Mutating an antibody Fv against NrdH-redoxin

Our target was bacterial NrdH-redoxin, a small redox protein with a thioredoxin-like fold. The site centered on an arginine-rich helix, the loop after it and the strands alongside.

Target sequence: MNKSEVQRRVIVFTSSTCPWCEKVKRYLREKRIRFREVDVSRDANAARDLARRGHRGVPVVFINNRPVVGFNKPEIDRLLGIR

Starting Fv: VH: EVQLVESGGGLVQPGGSLRLSCAASGFTLSDFAINWVRQAPGKGLEWVGEILNFLGIWTTHYAESVKGRFTISRDDSKNSLYLQMNSLKTEDTAVYYCARLLYLGVDEDDDYLRETPWGQGTTVTVSS VL: DIVMTQTPLSLSVTPGQPASISCKSSQSVVDEFGWTQLNWVLQKPGQSPQRLIYEASNRDSGVPDRFSGSGSGTDFTLKISRVEAEDVGVYYCMQMLGDPTFGQGTKLEIK

Modelled complex:
């Protein structure tokens, strides 16, 4: 399947003990979506940045600056254009 | 509407203490990062400190100029924050604001992006 | 601390004319995730400050489109395409990479 060159910025915020974070990452890898992982257990500034943006936990998936809280597959699919 | 209201300002001598209050209405204060910002007479804005919650853990951060002297605390039952100011110096003289400096929203549409409230300010004067 | 330097510190502008305010940071305000932690805040006379622009270029709701923000890294600009009387006040850039810091402010007046 030829995927058009769509510029997508995908950032997944995770923590060291987060089963749902692992499920999100697995799903994105299965769909061959490149993403950057930010582990808030190892980056206190990331936790601070999330809290300032109104998030109180992980996972949070940012797609072109649009947040998706938790493993919300329908919303992830919609924002990434996955059928 | 969302609102923040500061109170507790006044005249205090150097070395003294004062506690400021910041009361929120229209939103739950503990759901957001809240900041104290001050403005000395005729001067610009200066960040003082921040309190925030992530994963159920509350953390605070302070500007170097106030670290060790100022403490931010909260009372969820009153939807309020406090700034305890100890060992006050004349350079602490300012109008003190509490503010929500950044919020982009996660579970709501654009209403939270429009709402970065600042209070009206409360004046602290430190002089002999 | 990241030092934010604004120029000019004051502007006197004829109504209908453009205005431009520069803000430079002592180091990059782009975090390791690619977010630009730069905001613009306006304090109108006798009022509390309020945010105009977030993440360098995004207008808050209700901010007129004559305001635009641009820049990246360490160099940022706020432009007002046609200044109106209601635009008077002091404009601050503010970075939020870690502990927030403000520029000195730029006072905008009508000539």
């Amino acid at each position: 399947m030829n995927k058009s060159e769509v510029q997508r910025r995908v950032i997944v915020f995770t923590s060291s003990t987060c089963p749902w974070c692992e499920k999100v990452k697995r799903y994105l890898r299965e769909k061959r979506i490149r993403f950057r992982e930010v582990d808030v257990s190892r980056d206190a500034n990331a936790a601070r940045d999330l809290a300032r943006r109104g998030h109180r936990g992980v996972p949070v998936v940012f797609i072109n600056n649009r947040p998706v809280v938790g493993f919300n597959k329908p919303e992830i699919d919609r924002l990434l254009g996955i059928r | 509407e969302v609102q923040l209201v500061e109170s507790g300002g006044g005249l205090v001598q150097p070395g003294g203490s004062l506690r400021l209050s910041c009361a929120a209405s229209g939103f739950t204060l503990s759901d957001f990062a809240i900041n104290w910002v001050r403005q000395a007479p005729g001067k610009g804005l200066e960040w003082v400190g921040e309190i925030l919650n992530f994963l159920g853990i509350w953390t605070t951060h302070y500007a170097e100029s106030v670290k060790g002297r100022f403490t931010i605390s909260r009372d969820d039952s009153k939807n309020s924050l406090y700034l305890q100011m100890n060992s006050l110096k004349t350079e602490d003289t300012a109008v003190y604001y509490c503010a929500r400096l950044l919020y982009l929203g996660v579970d709501e549409d654009d209403d939270y992006l429009r709402e970065t409230p600042w209070g009206q300010g409360t004046t602290v004067t430190v002089s002999s | 601390d990241i030092v934010m330097t604004q120029t000019p510190l004051s502007l006197s502008v004829t109504p209908g004319q453009p205005a431009s305010i520069s803000c430079k940071s002592s180091q990059s305000v782009v975090d390791e995730f690619g977010w630009t932690q730069l905001n613009w805040v306006l304090q109108k006379p006798g009022q509390s400050p309020q945010r105009l622009i977030y993440e360098a270029s995004n207008r808050d709701s209700g901010v007129p489109d004559r305001f635009s923000g641009s820049g990246s890294g360490t160099d940022f600009t706020l432009k007002i395409s046609r200044v109106e009387a209601e635009d008077v006040g002091v404009y601050y850039c503010m970075q939020m990479l870690g502990d927030p810091t403000f520029g000195q402010g730029t006072k905008l007046e009508i000539k």

All the structures and binding outcomes here were computed predictions, not measured results. Binder residues carry H: for the heavy chain or L: for the light, and target residues have no prefix. Numbering runs sequentially along each chain, not by an antibody scheme.

In the starting model, CDR-H2 lay across the target's helix and loop from A47 to G57, CDR-H3 leaned on R53, and CDR-L1 reached the strands around F13. Acidic binder residues paired with R48, R52, R53 and R56. A script chose the mutations, and each mutant was built on and compared with the best design so far, which we'll call the baseline.

1. We begin in CDR-H3 with H:Y103A, which ranked about level with the starting design. The tyrosine had rested against R53, whereas alanine only grazed R52 and R53, and a salt bridge appeared between H:D107 and R66. Either the ring contributed little or the new pairing made up for it. The baseline stayed.

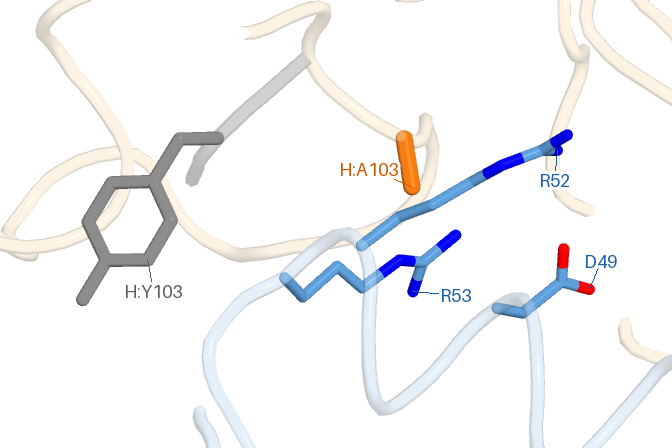
H:Y103A near D49, R52 and R53, with the old binder laid onto the new pose, the old side chain gray, the new one orange and target residues blue. Throughout, dashed lines are the polar contacts of just the one model drawn; some don't hold up in repeat predictions, and the text doesn't count them.

2. H:G105D + L:G98F left predicted binding essentially unchanged and was not kept. In CDR-H3, a glycine that had brushed P67 became an aspartate that contacted F62 and P67, formed a salt bridge with R53 and hydrogen-bonded to H55. In CDR-L3, phenylalanine preserved glycine's backbone hydrogen bond to R52. Notice that added contacts need not bring a gain.

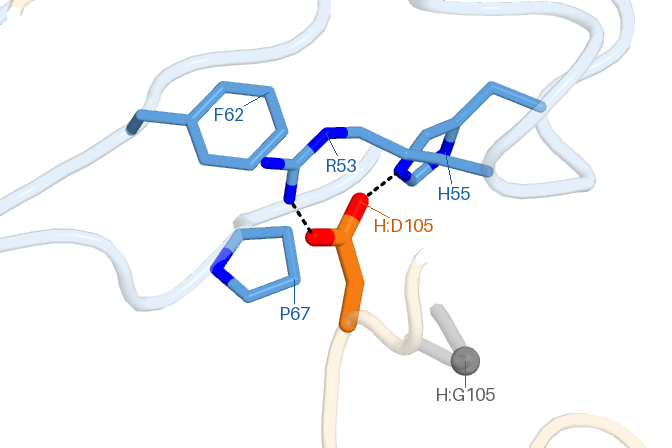
H:G105D with target residues R53, H55, F62 and P67.

3. L:E32R, a charge reversal in CDR-L1, was predicted to bind better. The glutamate had sat near D43, negative against negative. Arginine kept the backbone hydrogen bond to R36 and formed salt bridges with D43 and D49, so it probably turned repulsion into attraction at this acidic patch. This mutant became the baseline.

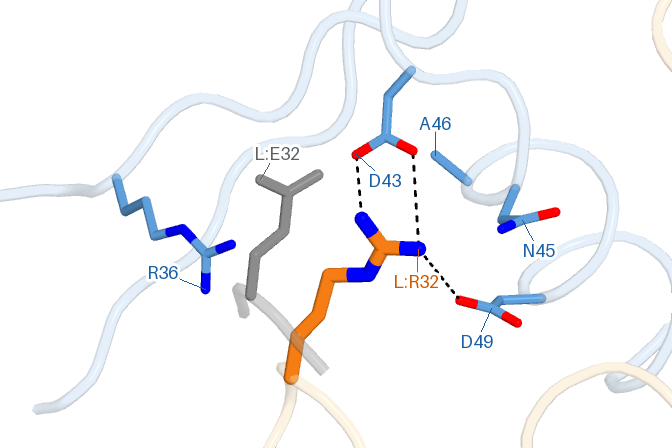
L:E32R beside R36, D43, N45, A46 and D49.

4. With H:S30E + H:D107Y, the ranking hardly moved. The CDR-H1 serine had lacked a steady partner, and glutamate there formed a salt bridge with R56. In CDR-H3, tyrosine lay against N65 and R66, where aspartate had only skimmed P67. These contacts may have been too peripheral to matter, and neither mutation was retained.

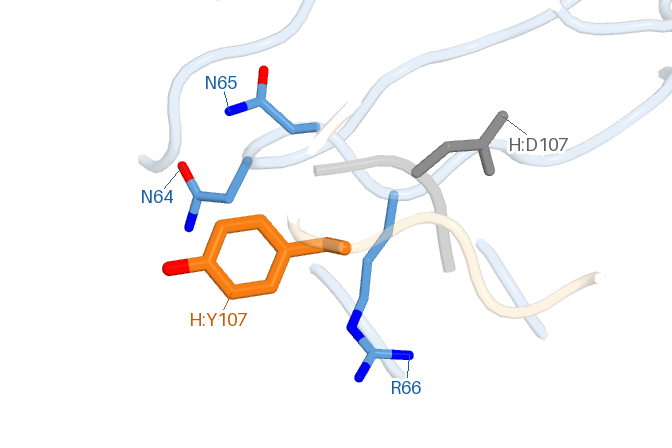
H:D107Y near N64, N65 and R66, with the old binder superimposed on the new pose.

5. H:N53V + H:D109W ranked higher. In CDR-H2, valine grazed A51 just as asparagine had, and in CDR-H3 neither aspartate nor tryptophan held a steady contact with the target. The contacts don't explain the gain, and we can't credit either mutation alone. Both went into the baseline.

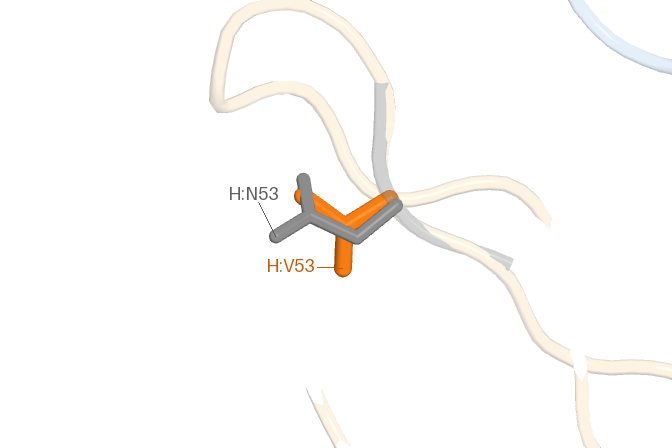
H:N53V, with no target residue near enough to draw.

6. H:V106Y was neither superior nor inferior by the score. This CDR-H3 valine had leaned on H55, and tyrosine leaned on P67 instead. It looked like an even exchange, and valine stayed.

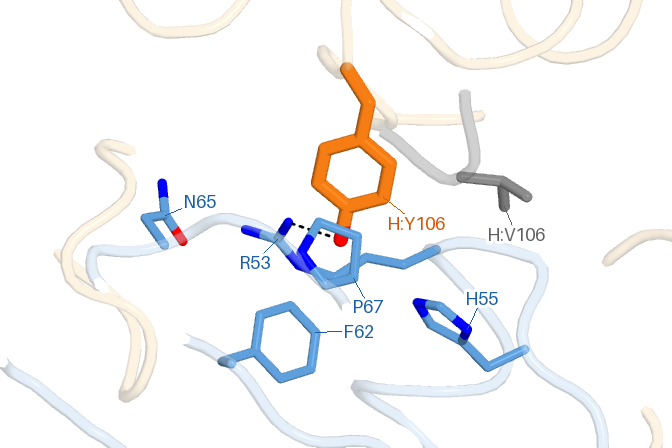
H:V106Y among R53, H55, F62, N65 and P67, with the old binder overlaid on the new pose.

7. H:L55I, in CDR-H2, was predicted to diminish binding. The hydrogen bond between its backbone and that of R56 survived, but contact with G57 went, as did a salt bridge elsewhere between H:E108 and R66. Isoleucine branches closer to the backbone and may have fitted this target loop less well. Leucine remained.

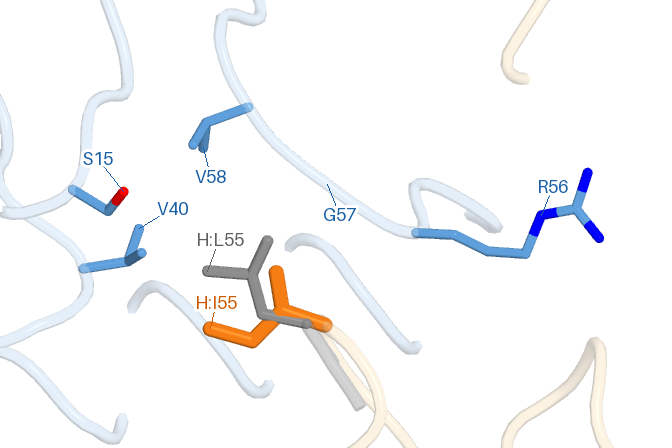
H:L55I with S15, V40, R56, G57 and V58.

8. L:D99W, in CDR-L3, ranked far lower and was discarded. Tryptophan lay against R48 and R52 but could not replace the aspartate's salt bridge to R48. That arginine also lost its bridge to H:E50 and its contact with framework residue H:H61, while R66 switched from H:E108 to H:D107. The likely lesson is that a bulky, neutral ring broke up the charged network around R48.

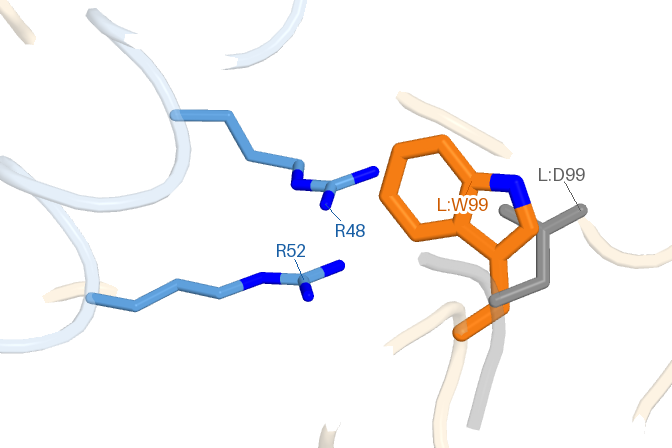
L:D99W next to R48 and R52.

9. Back in CDR-H3, H:V106F was predicted to bind about as well as the baseline. Phenylalanine gave up valine's contact with H55 for one with R53, which in turn lost H:L104. The ring seemed only to redistribute contacts, and it was not adopted.

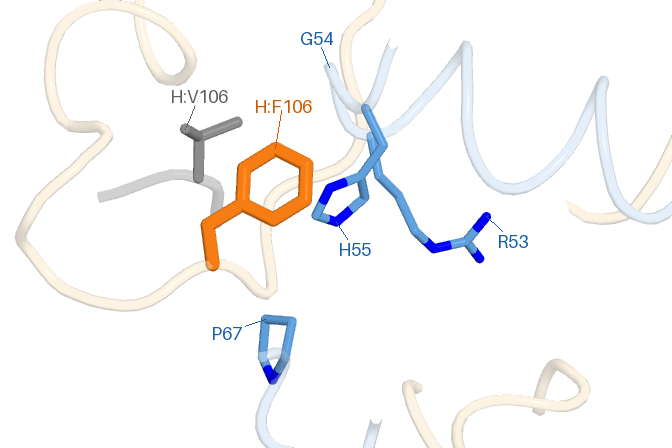
H:V106F near R53, G54, H55 and P67, with the old binder placed on the new pose.

10. H:F54V, in CDR-H2, was predicted to bind worse. The phenylalanine had nestled among V40, A47, L50, A51 and the loop from H55 to V58, whereas valine reached only A47. Neighboring H:L55 picked up V40 but lost G57 and its backbone bond to R56, and H:A33 came away from R52. Valine was probably too small for this pocket, and the baseline stood.

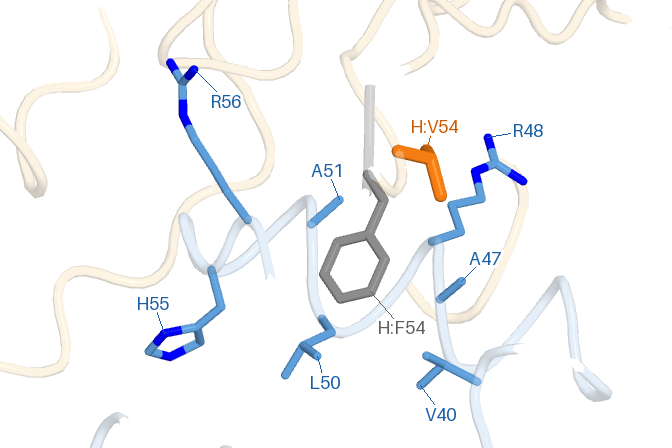
H:F54V amid V40, A47, R48, L50, A51, H55 and R56.

11. H:V53N + H:E108D was inferior by the score and was set aside. The restored CDR-H2 asparagine brushed R56 as well as A51. In CDR-H3, the shorter aspartate lost glutamate's salt bridge with R66, and H:L104 left R53. Either mutation could have been responsible, so this did not isolate the value of H:V53.

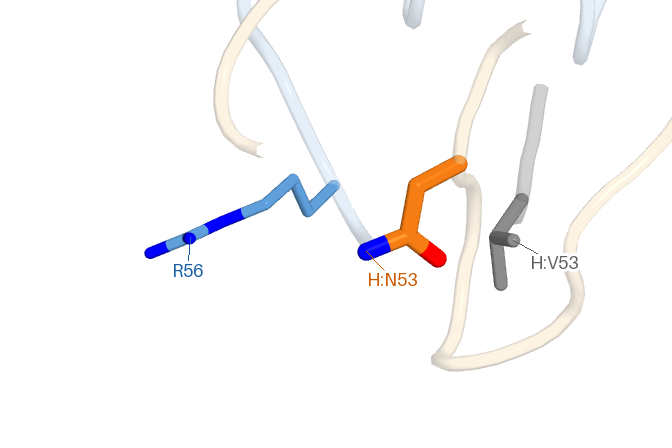
H:V53N with target residue R56.

12. H:F54H was predicted to diminish binding sharply. Histidine still touched A47, L50, R56 and G57 and hydrogen-bonded to the backbone of H55, but it lost V40, A51 and V58. Elsewhere, R66 again traded H:E108 for H:D107. Burying a polar ring in a largely nonpolar pocket may have cost even more than underfilling it with valine. Phenylalanine stayed.

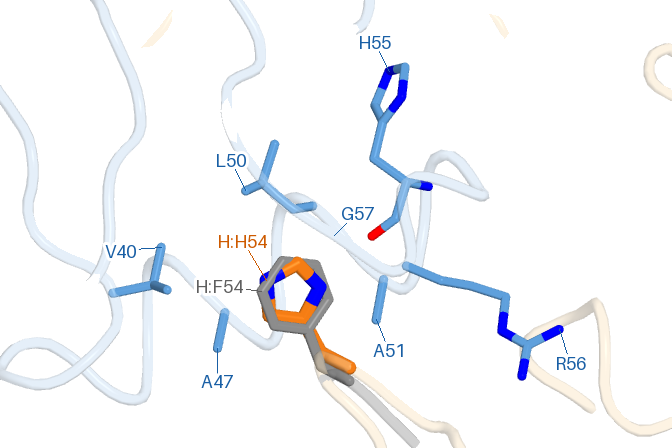
H:F54H surrounded by V40, A47, L50, A51, H55, R56 and G57.

13. H:L52K, also in CDR-H2, ranked much lower and was dropped. Like leucine, lysine lay against R48 and A51, but it put a positive charge beside an arginine. R48 lost its salt bridge with H:E50 and its contact with H:H61, and H:F54 lost V58. Repulsion plausibly unsettled the same network that L:D99W had disturbed.

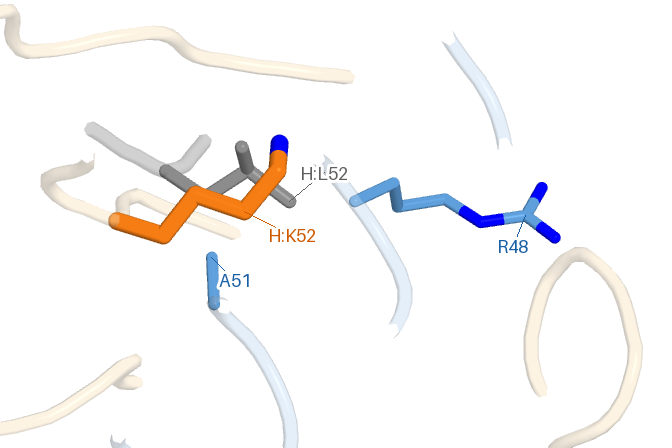
H:L52K alongside R48 and A51.

14. H:G105D, now on its own, made no appreciable difference to predicted binding. Where glycine had only skimmed R53 and P67, aspartate settled against both, with a salt bridge to R53 and a hydrogen bond to H55. The bridge from H:E108 to R66 disappeared. That loss, or the cost of stripping water from a carboxylate, may have cancelled the benefit, and glycine remained.

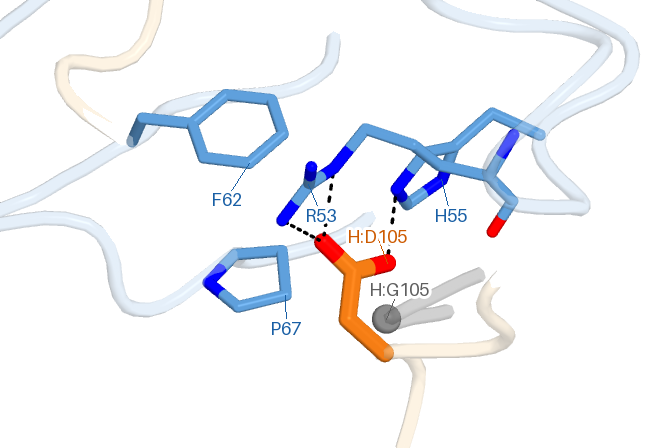
H:G105D beside R53, H55, F62 and P67.

15. L:D31N, in CDR-L1, was predicted to boost binding. The aspartate had faced the like charge of D49. Asparagine, similar in size but neutral, hydrogen-bonded to it, and L:W35 came into contact with D49 too. As at the neighboring position, removing a negative charge appeared to suit the acidic patch. The mutation joined the baseline.

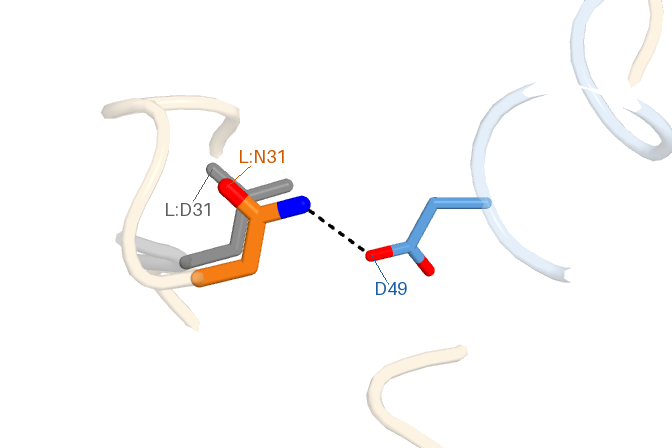
L:D31N with target residue D49.

16. H:V106F + H:E108P, both in CDR-H3, ranked about the same and was not carried forward. In this baseline, the valine touched G54, H55 and V69, and the glutamate paired with R78 while sitting near the like-charged E75. Phenylalanine contacted P67 instead, proline had no steady partner, and H:L102 met R52. This stretch of the loop seemed to tolerate several arrangements.

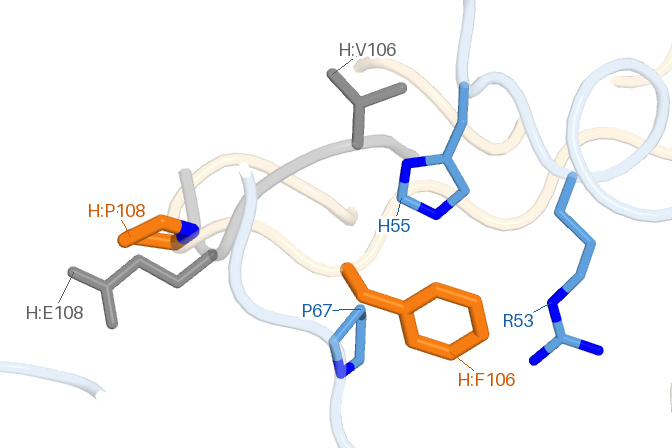
H:V106F + H:E108P with R53, H55 and P67, the old binder superimposed on the new pose.

17. H:L104G, in CDR-H3, was predicted to bind worse. Leucine had rested on R53, which glycine scarcely reached. H:Y103 shifted from G54 to R52, and H:A33 lost R52. Removing the side chain probably cost nonpolar contact and may have loosened the loop, and leucine was kept.

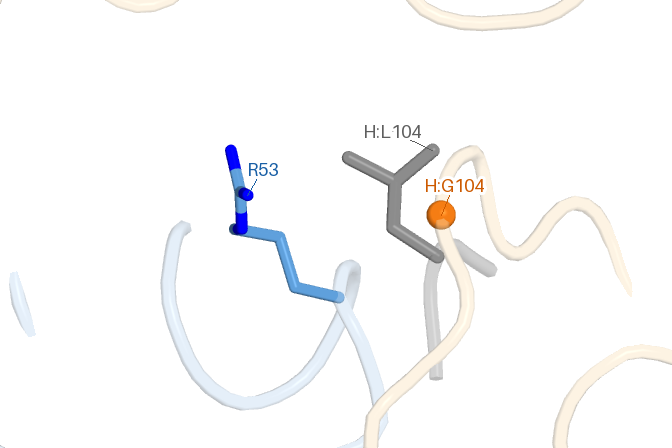
H:L104G next to R53.

The best design overall was mutant 15, which carried H:N53V + H:D109W + L:D31N + L:E32R. It ranked far higher than the start, and its interface was predicted with confidence.

Final Fv: VH: EVQLVESGGGLVQPGGSLRLSCAASGFTLSDFAINWVRQAPGKGLEWVGEILVFLGIWTTHYAESVKGRFTISRDDSKNSLYLQMNSLKTEDTAVYYCARLLYLGVDEWDDYLRETPWGQGTTVTVSS VL: DIVMTQTPLSLSVTPGQPASISCKSSQSVVNRFGWTQLNWVLQKPGQSPQRLIYEASNRDSGVPDRFSGSGSGTDFTLKISRVEAEDVGVYYCMQMLGDPTFGQGTKLEIK

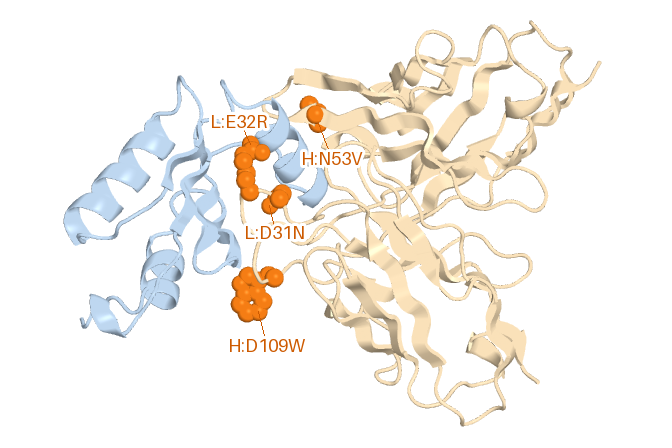
The whole final complex, with the target pale blue, the binder pale orange and side chains that differ from the start as orange spheres.

So what did this target want from a binder? The predictions favored a large, nonpolar ring at H:F54, in the pocket between helix and loop, with leucines at H:52 and H:55 nearby and another at H:104 against R53. They also favored matching charge patch by patch. Around R48 and R52 that meant the acids L:D99 and H:E50, although the latter was never mutated. Opposite D43 and D49 it meant a positive side chain at L:32 and a neutral hydrogen-bonding one at L:31. The aromatics L:F33 and L:W35 covered the nonpolar surface around F13 but went untested, and H:V53 and H:W109 were favored as a pair, for unclear reasons.

Larger rings at H:106 and an acid at H:105 brought no predicted gain. The things to avoid, by these predictions, were acids facing D43 and D49, a positive charge beside R48, bulk in place of that arginine's acidic partner, a small or polar residue at H:54, branching near the backbone at H:55, and loss of the side chain at H:104.